# Redesigning a nanobody against a Saccharopolyspora acetyltransferase

The target was a GNAT family acetyltransferase from Saccharopolyspora, or possibly one domain of it.

Target sequence: MTITIEPASPDSAPAQRLLQALHTEQIELYGHADPAEAVIAEFTPPHGVFLLAYFEKEPVGCGGIRTFARGVAEVRKMFVRPDQRGSGIGRRILADLEKFAADPELIGAKRIRLETGIRNTSAIGLYDSSGYAAIDSYVPGRTEVNVAREKQIG

Starting nanobody, numbered sequentially along the chain: QVQLVESGGGSVQAGGSLRLSCAASGNTSILKFMGWFRQGPGKEREGVASIFLKYGIPYYTDSVKGRFTISQDNAKNTIYLQMNSLKPEDTAMYFCAGMSIISPLILKPELYDYWGRGTQVTVSS

Modelled complex:
Amino acid sequence: MTITIEPASPDSAPAQRLLQALHTEQIELYGHADPAEAVIAEFTPPHGVFLLAYFEKEPVGCGGIRTFARGVAEVRKMFVRPDQRGSGIGRRILADLEKFAADPELIGAKRIRLETGIRNTSAIGLYDSSGYAAIDSYVPGRTEVNVAREKQIG
Amino acid sequence: QVQLVESGGGSVQAGGSLRLSCAASGNTSILKFMGWFRQGPGKEREGVASIFLKYGIPYYTDSVKGRFTISQDNAKNTIYLQMNSLKPEDTAMYFCAGMSIISPLILKPELYDYWGRGTQVTVSS
């Protein structure tokens, strides 16, 4: 029984279900969420890539990497179904996103950044244990509810 | 200097399946995407499916999602289109094409530089 991770379009049916689940969870836990829709162009080469994680043939997680600025990529839309957490799926998705971020035929990034909710201690723990360091929040209007992280990759 | 040769077309009844193949030869390392396009009677050529060759990322037009699957065999420089649950409106000349740039407009025929001669698919009701 294995976890497989593969690129996919964010408009595929499995991706849409996971993105909607992420949105619903954010509303329930934090009272607000970014839009559920992923802008397809942001996660299409050369701008970015979107990944799905499967347990056997069941989609259980996702994550995206997009161009943020020249030399900088941004992690977005990280989600693992609650019933599948604690088995390293999120870490595997993140590792693959970093590989795609570094690819010069895609983003060619030297840095990867993200913001996540200040109360999302499991996500913060994932990023901190993956070599990300704290930086100032960069999304306007979010400094009191988000934290930001960044990793040098090249 | 890239040549694309399609095969696998033919006639089937509605609900049937066909598998198209496209073998690339020549300077194939310049290709970033390969895909399938089709042109039905009296219609313009439209994108069906394409694949980003480096990572095998597939893309589909809406009307074929869930029925068609694009795949690749890098060892043979070949892509495939598995077409299931065929409908009469899938009847068309199917063309293999290659794009040498990386662009998010991956189902737009005008961005593809290399074209095969096409293979006919006919679906009877």

Every structure and binding outcome here was predicted by computer, and none was measured.

1. The first mutant was K32H+I57W. The binder's Lys32, in CDR1, had formed a salt bridge with the target's Glu105, and Ile57, in CDR2, had rested against the target's Pro7 and Val49. The predicted effect on binding was unfavorable, and the starting design stayed the current lead. The mutant could not be placed reliably on the target. Histidine is mostly uncharged and tryptophan is much bulkier than isoleucine, so either a weakened charge pair or crowding could have been responsible.

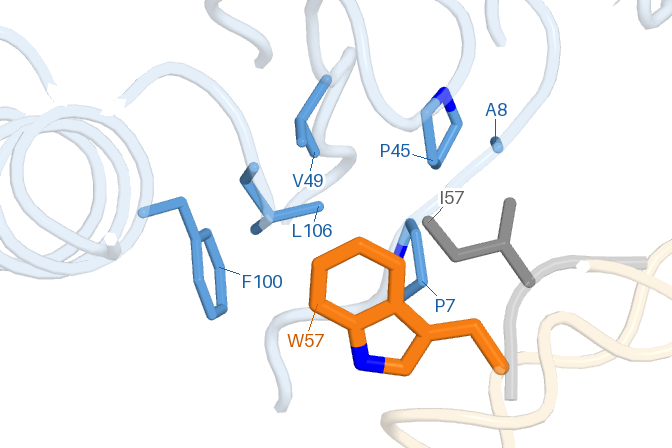
I57W beside the target's Pro7, Val49 and Phe100, with the old side chain in gray, the new one in orange and target residues in blue. In every panel, a dashed line is a polar contact in that particular model; the discussion ignores those that don't recur across predictions.

2. S103Q changed a CDR3 serine that had only grazed the target's Pro45 and Pro46. Predicted binding dropped, and the change was set aside. No dependable bound structure emerged, and the serine's faint contacts offered little explanation.

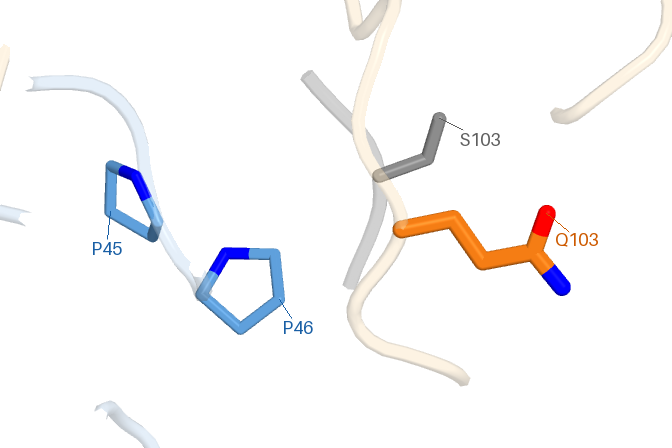
S103Q near the target's Pro45 and Pro46.

3. Next came F33Y+Y55L. In CDR1, Phe33 had brushed the target's Pro45. In CDR2, Tyr55 had lain against the target's Phe100, Asp103 and Leu106, hydrogen bonding to the aspartate. The predicted comparison favored the current lead by a wide margin. The mutant's position on the target was uncertain. Leucine cannot make the tyrosine's hydrogen bond, but this pairing could not show whether that mattered.

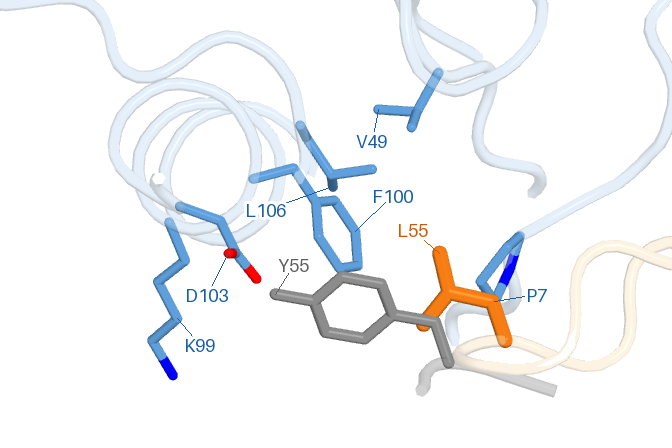
Y55L among the target's Phe100, Asp103 and Leu106.

4. F33Y+F52Y+I102N altered all three CDRs. Phe33 had been at the edge of the target's Pro45, Phe52 had touched its Pro45 and Leu106, and Ile102 had met its Pro45, Pro46 and Glu105. The prediction was that binding would improve, and this became the current lead. Tyr33 pressed against Pro45 and hydrogen bonded to its backbone, while Tyr52 kept the phenylalanine's partners. Asn102 stayed against Pro46 and hydrogen bonded to the backbone of Glu105. Elsewhere, the binder's Ile57 reached the target's Ala8, and Lys32 lost its salt bridge. Loops often leave backbone groups free for polar side chains, which may explain the gain, though no single change could be credited.

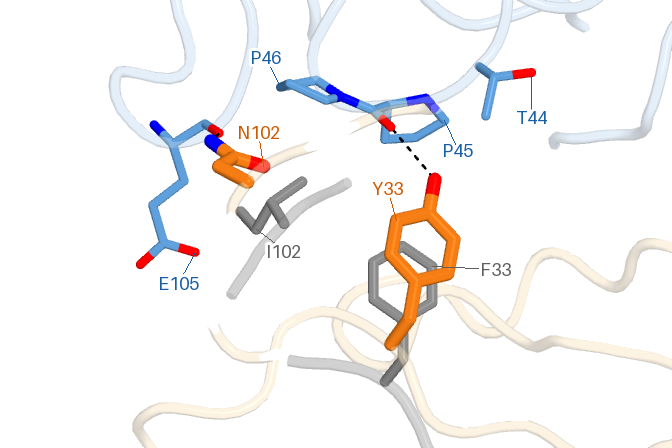
I102N and F33Y around the target's Pro45, Pro46 and Glu105.

5. Y55L was then made alone. In the current lead, Tyr55 had contacted the target's Phe100 and Leu106 and hydrogen bonded to its Asp103. For this binder, the change was predicted to help, and it was carried forward. Leu55 retained only the contact with Phe100. A compact hydrophobic side chain may suit that ring, and an exposed hydrogen bond can be worth little when water competes for it. Since the same change was part of mutant 3, its value apparently depended on Tyr52, Asn102 or both.

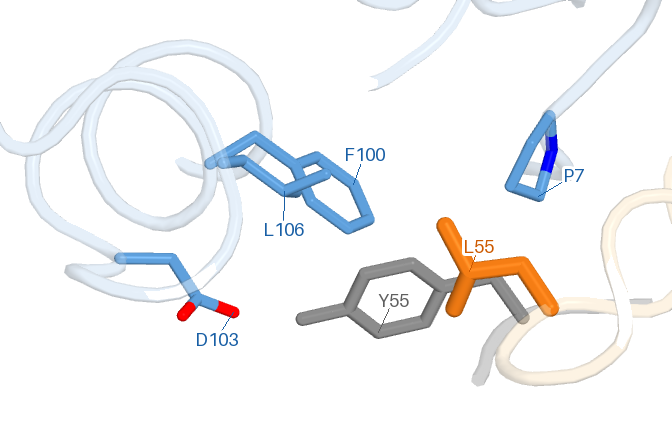
Y55L with the target's Pro7, Phe100, Asp103 and Leu106.

6. S100A+S103Q+I106P lay entirely within CDR3. Ser100 had made no lasting contact, Ser103 had skimmed the target's Pro45 and Pro46, and Ile106 had leaned on its Thr44. The computed outcome was a gain in binding, making this the current lead. Ala100, Gln103 and Pro106 each behaved much like the residue they replaced, so the contacts did not explain it. Proline restricts the backbone and may have steadied the loop. S103Q, unfavorable in mutant 2, was at least tolerated in this setting.

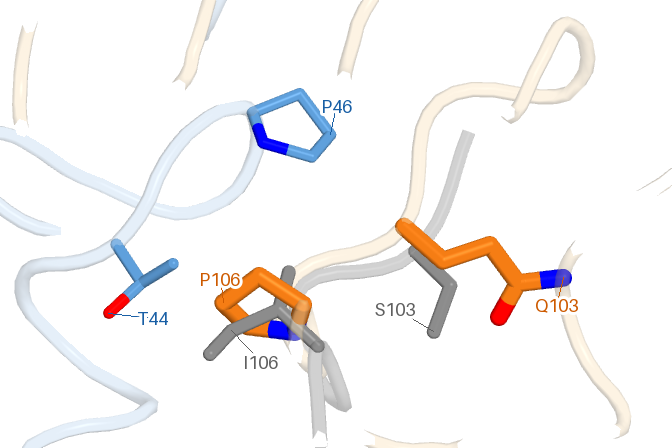
S103Q and I106P by the target's Thr44 and Pro46.

7. Q103D replaced the binder's Gln103, which had lightly touched the target's Pro45 and Pro46. Its modelled effect on binding was unfavorable, so glutamine stayed. The aspartate made the same glancing contacts, but the neighboring Pro104 lost hold of the target's Pro46. A short, charged side chain may have nudged the loop, and the prolines offered its charge no partner.

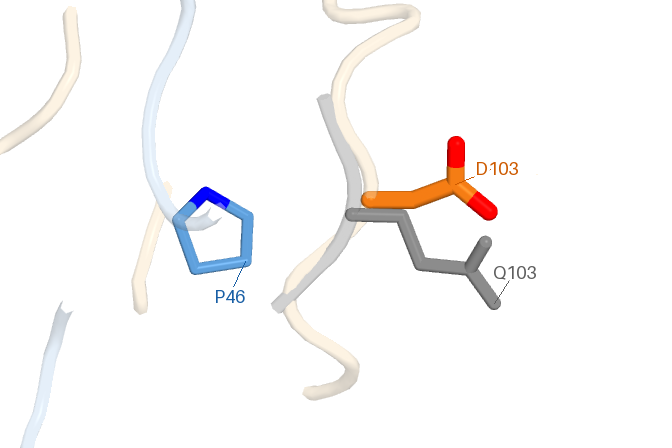
Q103D next to the target's Pro46.

8. In Y33F+Y59V+L105M, the outgoing Tyr33 had hydrogen bonded to the backbone of the target's Pro45. Tyr59, in CDR2, had covered the target's Ser9 and Thr44, and Leu105, in CDR3, had just reached its Ala41. Predicted binding fell sharply, and the mutant was discarded. It settled into no trustworthy arrangement with the target. Phenylalanine lacks the hydroxyl for that hydrogen bond and valine lacks tyrosine's reach, so either loss could have contributed.

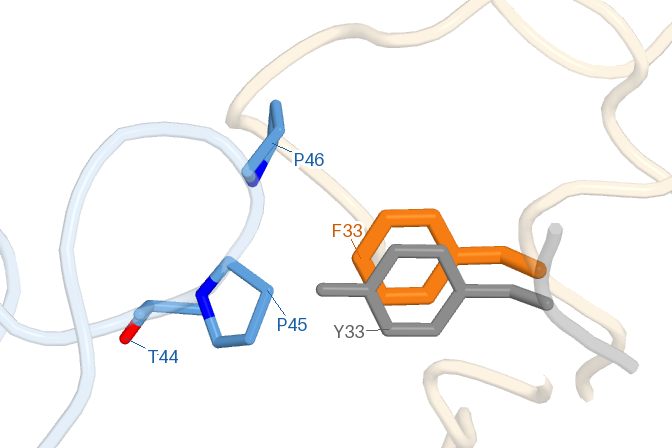
Y33F beside the target's Thr44, Pro45 and Pro46.

9. Y52F+Y59M changed two CDR2 tyrosines. Tyr52 had sat against the target's Pro45 and Leu106, and Tyr59 against its Ser9 and Thr44. On predicted binding, the current lead held a large advantage and was kept. Phe52 preserved its contacts and added the target's Pro46, while Met59 held Thr44 but let go of Ser9. The binder's Tyr33 gained packing against Pro45, and Pro104 lost Thr44. A flexible methionine may have been a poor substitute for a flat ring spanning two target loops, though the missing hydroxyl at 52 could also have mattered.

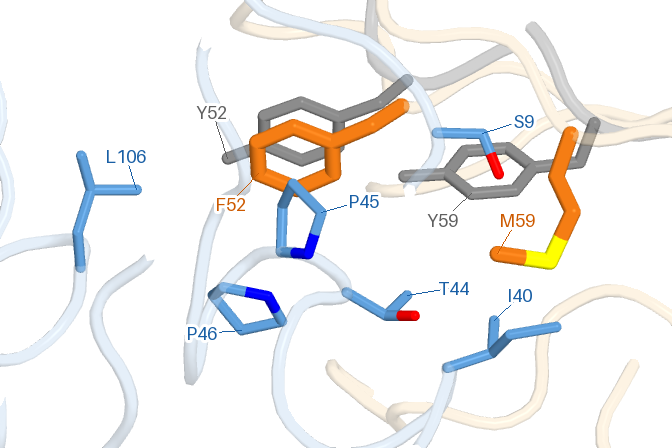
Y52F and Y59M with the target's Ser9, Thr44, Pro45 and Leu106.

10. K54P+L55V+N102V followed. Lys54, in CDR2, had formed salt bridges with the target's Asp103 and Glu105. Leu55 had by now nestled against the target's Pro7 and Phe100, and Asn102 against its Pro46. Binding was expected to be badly compromised, so none of these changes was retained. The binder shifted, leaving Pro54 and Val55 against Glu105, with Val102 still on Pro46. Ile57 moved from the target's Ala8 to its Phe100 and Leu106, Tyr52 traded Leu106 for Pro46, and Tyr59 lost Ser9. Presenting nonpolar side chains to an acidic patch in place of a lysine was a likely cost.

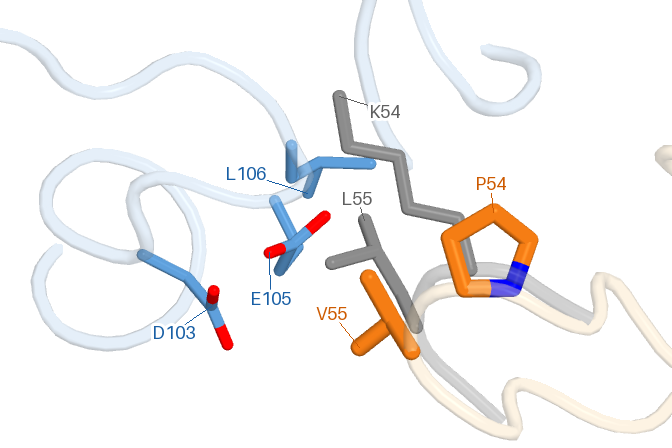
L55V and K54P near the target's Asp103, Glu105 and Leu106, with the earlier binder overlaid on the new pose.

11. Y33F+L55Y+Q103D removed the Tyr33 hydroxyl that had bonded to the target's Pro45 backbone. It also replaced Leu55, which had touched the target's Pro7 and Phe100, and Gln103, at the fringe of its Pro45 and Pro46. The combination was predicted to hinder binding greatly and was dropped. Phe33 only brushed the target's Thr44 and Pro45, and the new aspartate remained peripheral. Tyr55 met Phe100 and Leu106 and recovered its hydrogen bond to the target's Asp103. The binder's Lys54 and Pro104 also gained contact with Glu105 and Ala41, respectively. Mutants 5 and 7 had already favored leucine at 55 and glutamine at 103, and losing the backbone hydrogen bond may have deepened the decline.

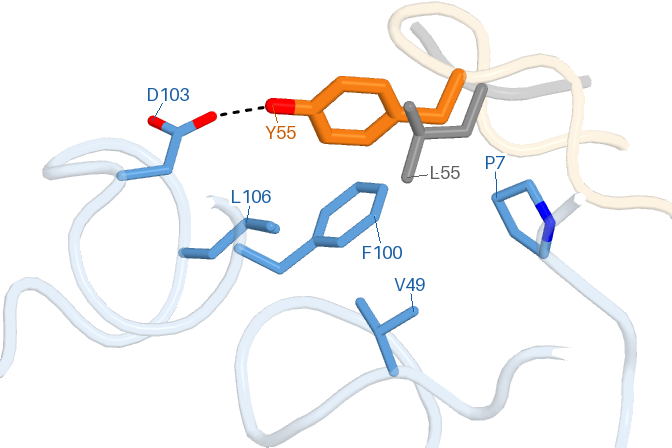
L55Y amid the target's Pro7, Phe100, Asp103 and Leu106.

12. Y33R+P58L+P104L changed Tyr33, the partner of the target's Pro45 backbone, along with two prolines. Pro58, in CDR2, had grazed the target's Ser9, while Pro104, in CDR3, had fitted against its Thr44, Pro46 and His47. The predicted outcome was a heavy loss, leaving the current lead in place. No convincing complex was found. Removing the prolines may have loosened both loops, and flexible arginine may not have reproduced the tyrosine's geometry.

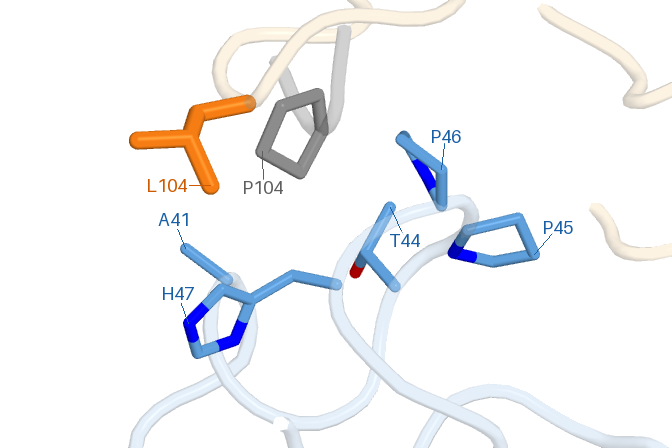
P104L near the target's Thr44, Pro46 and His47, with the mutant overlaid on the earlier design's pose.

13. Y33V+Y52W+Y59V replaced the tyrosines that had engaged the target's Pro45 backbone, its Pro45 and Leu106, and its Ser9 and Thr44, respectively. The computed effect on binding was strongly unfavorable, and all three tyrosines stayed. The prediction could not settle where this mutant sat. The valines may have left gaps while tryptophan crowded the Pro45 region, but their effects could not be separated.

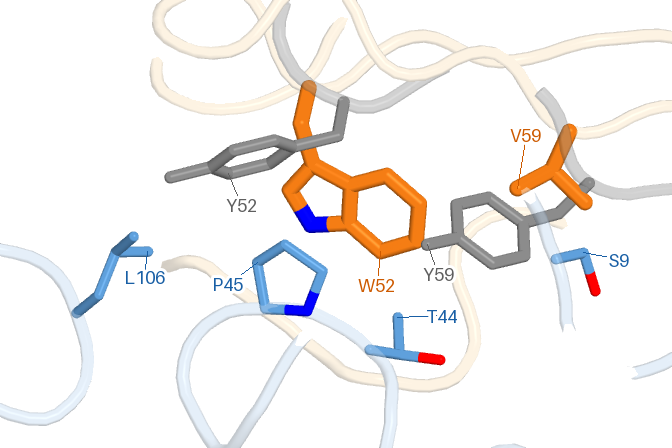
Y52W and Y59V facing the target's Ser9, Thr44, Pro45 and Leu106.

14. K54H+Y59V changed Lys54, which had paired with the target's Asp103 and Glu105, and Tyr59, which had spanned its Ser9 and Thr44. Modelled binding dropped steeply, and the current lead stood. His54 hydrogen bonded to both acids and lay against Glu105, but Val59 made no persistent contact. The binder's Tyr52 gained a hydrogen bond to the Glu105 backbone, Leu55 exchanged the target's Pro7 for Leu106, and Ile57 lost Ala8. The new hydrogen bonds apparently could not offset the lost charge, the weaker hold around target residues 7 to 9, or both.

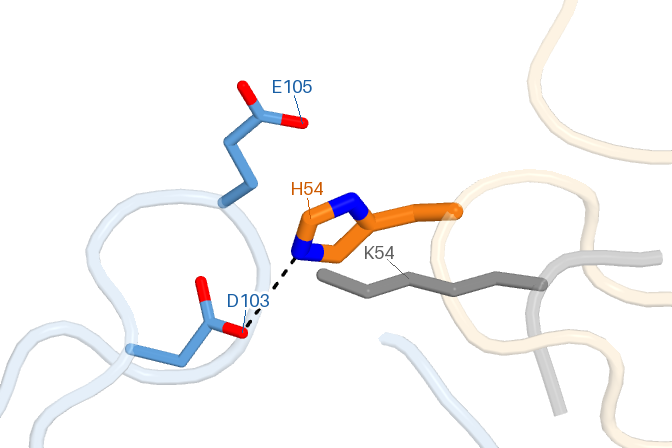
K54H with the target's Asp103 and Glu105.

15. I30S+L105Y paired a change at Ile30, a CDR1 residue with no stable target contact, with one at Leu105, which had only skimmed the target's Ala41. The predicted comparison favored the mutant, which became the current lead. Ser30 also stayed clear of the target, while Tyr105 lay properly against Ala41. A small alanine leaves room for a broad ring on the helix surface, making the tyrosine a plausible contributor, although it was never tried alone.

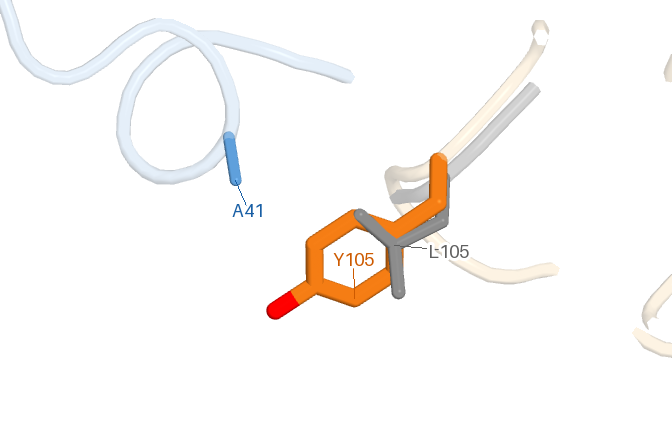
L105Y beside the target's Ala41.

16. I57V+Y59W+P104Q changed three contact residues. Ile57 had touched the target's Pro7, Ala8 and Pro45, Tyr59 its Ser9 and Thr44, and Pro104 its Thr44, Pro46 and His47. Binding was expected to suffer severely, and the mutant was not kept. Val57 exchanged Pro45 for Ser9, and Trp59 added Pro45. Gln104 hydrogen bonded to the target's Ala41 backbone but lost Pro46. The binder's Lys54 and Leu55 also reached the target's Leu106 and Pro45, respectively. With so much contact gained, the result had no obvious explanation, though CDR3 may have missed the proline's rigidity.

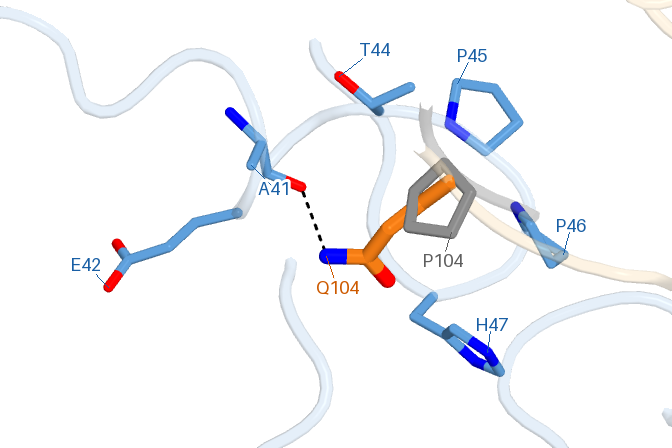
P104Q among the target's Ala41, Thr44, Pro46 and His47.

The best design overall was mutant 15, carrying I30S+F33Y+F52Y+Y55L+S100A+I102N+S103Q+L105Y+I106P. It was predicted to bind far better than the starting nanobody, with a confidently modelled interface.

Final sequence: QVQLVESGGGSVQAGGSLRLSCAASGNTSSLKYMGWFRQGPGKEREGVASIYLKLGIPYYTDSVKGRFTISQDNAKNTIYLQMNSLKPEDTAMYFCAGMAINQPYPLKPELYDYWGRGTQVTVSS

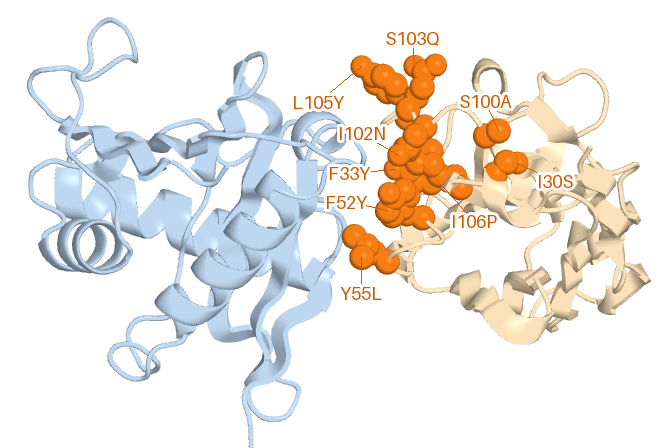
The whole final complex, with the target in pale blue, the binder in pale orange and side chains that differ from the start as orange spheres.

The predictions favored a binder that wrapped the target's loop from Thr44 to His47. That meant Tyr33 hydrogen bonding to the Pro45 backbone, Tyr52 against Pro45 and Leu106, and Tyr59 spanning Ser9 and Thr44. From CDR3, Asn102 met Pro46, Pro104 and Pro106 sat against the same loop, and Tyr105 covered the nearby Ala41. The target's hydrophobic patch at Pro7, Ala8 and Phe100 suited medium aliphatic side chains, the binder's Leu55 and Ile57.

The target's acidic residues were matched by positive charge. Lys54 paired with Asp103 and Glu105, Lys32 was again paired with Glu105 in the final design, and the framework's Lys65 met Asp11. The binder's Asp62 also sat near Asp11, a possible repulsion that went untested.

The predictions argued against aspartate at binder position 103 and, once Tyr52 and Asn102 were present, against tyrosine at 55. They also disfavored every mutant that gave up Tyr33, Tyr52, Lys54, Ile57, Tyr59 or Pro104, although those replacements always came with other changes. Extra contacts alone did not ensure better predicted binding, and a change disfavored in one setting could be favored in another.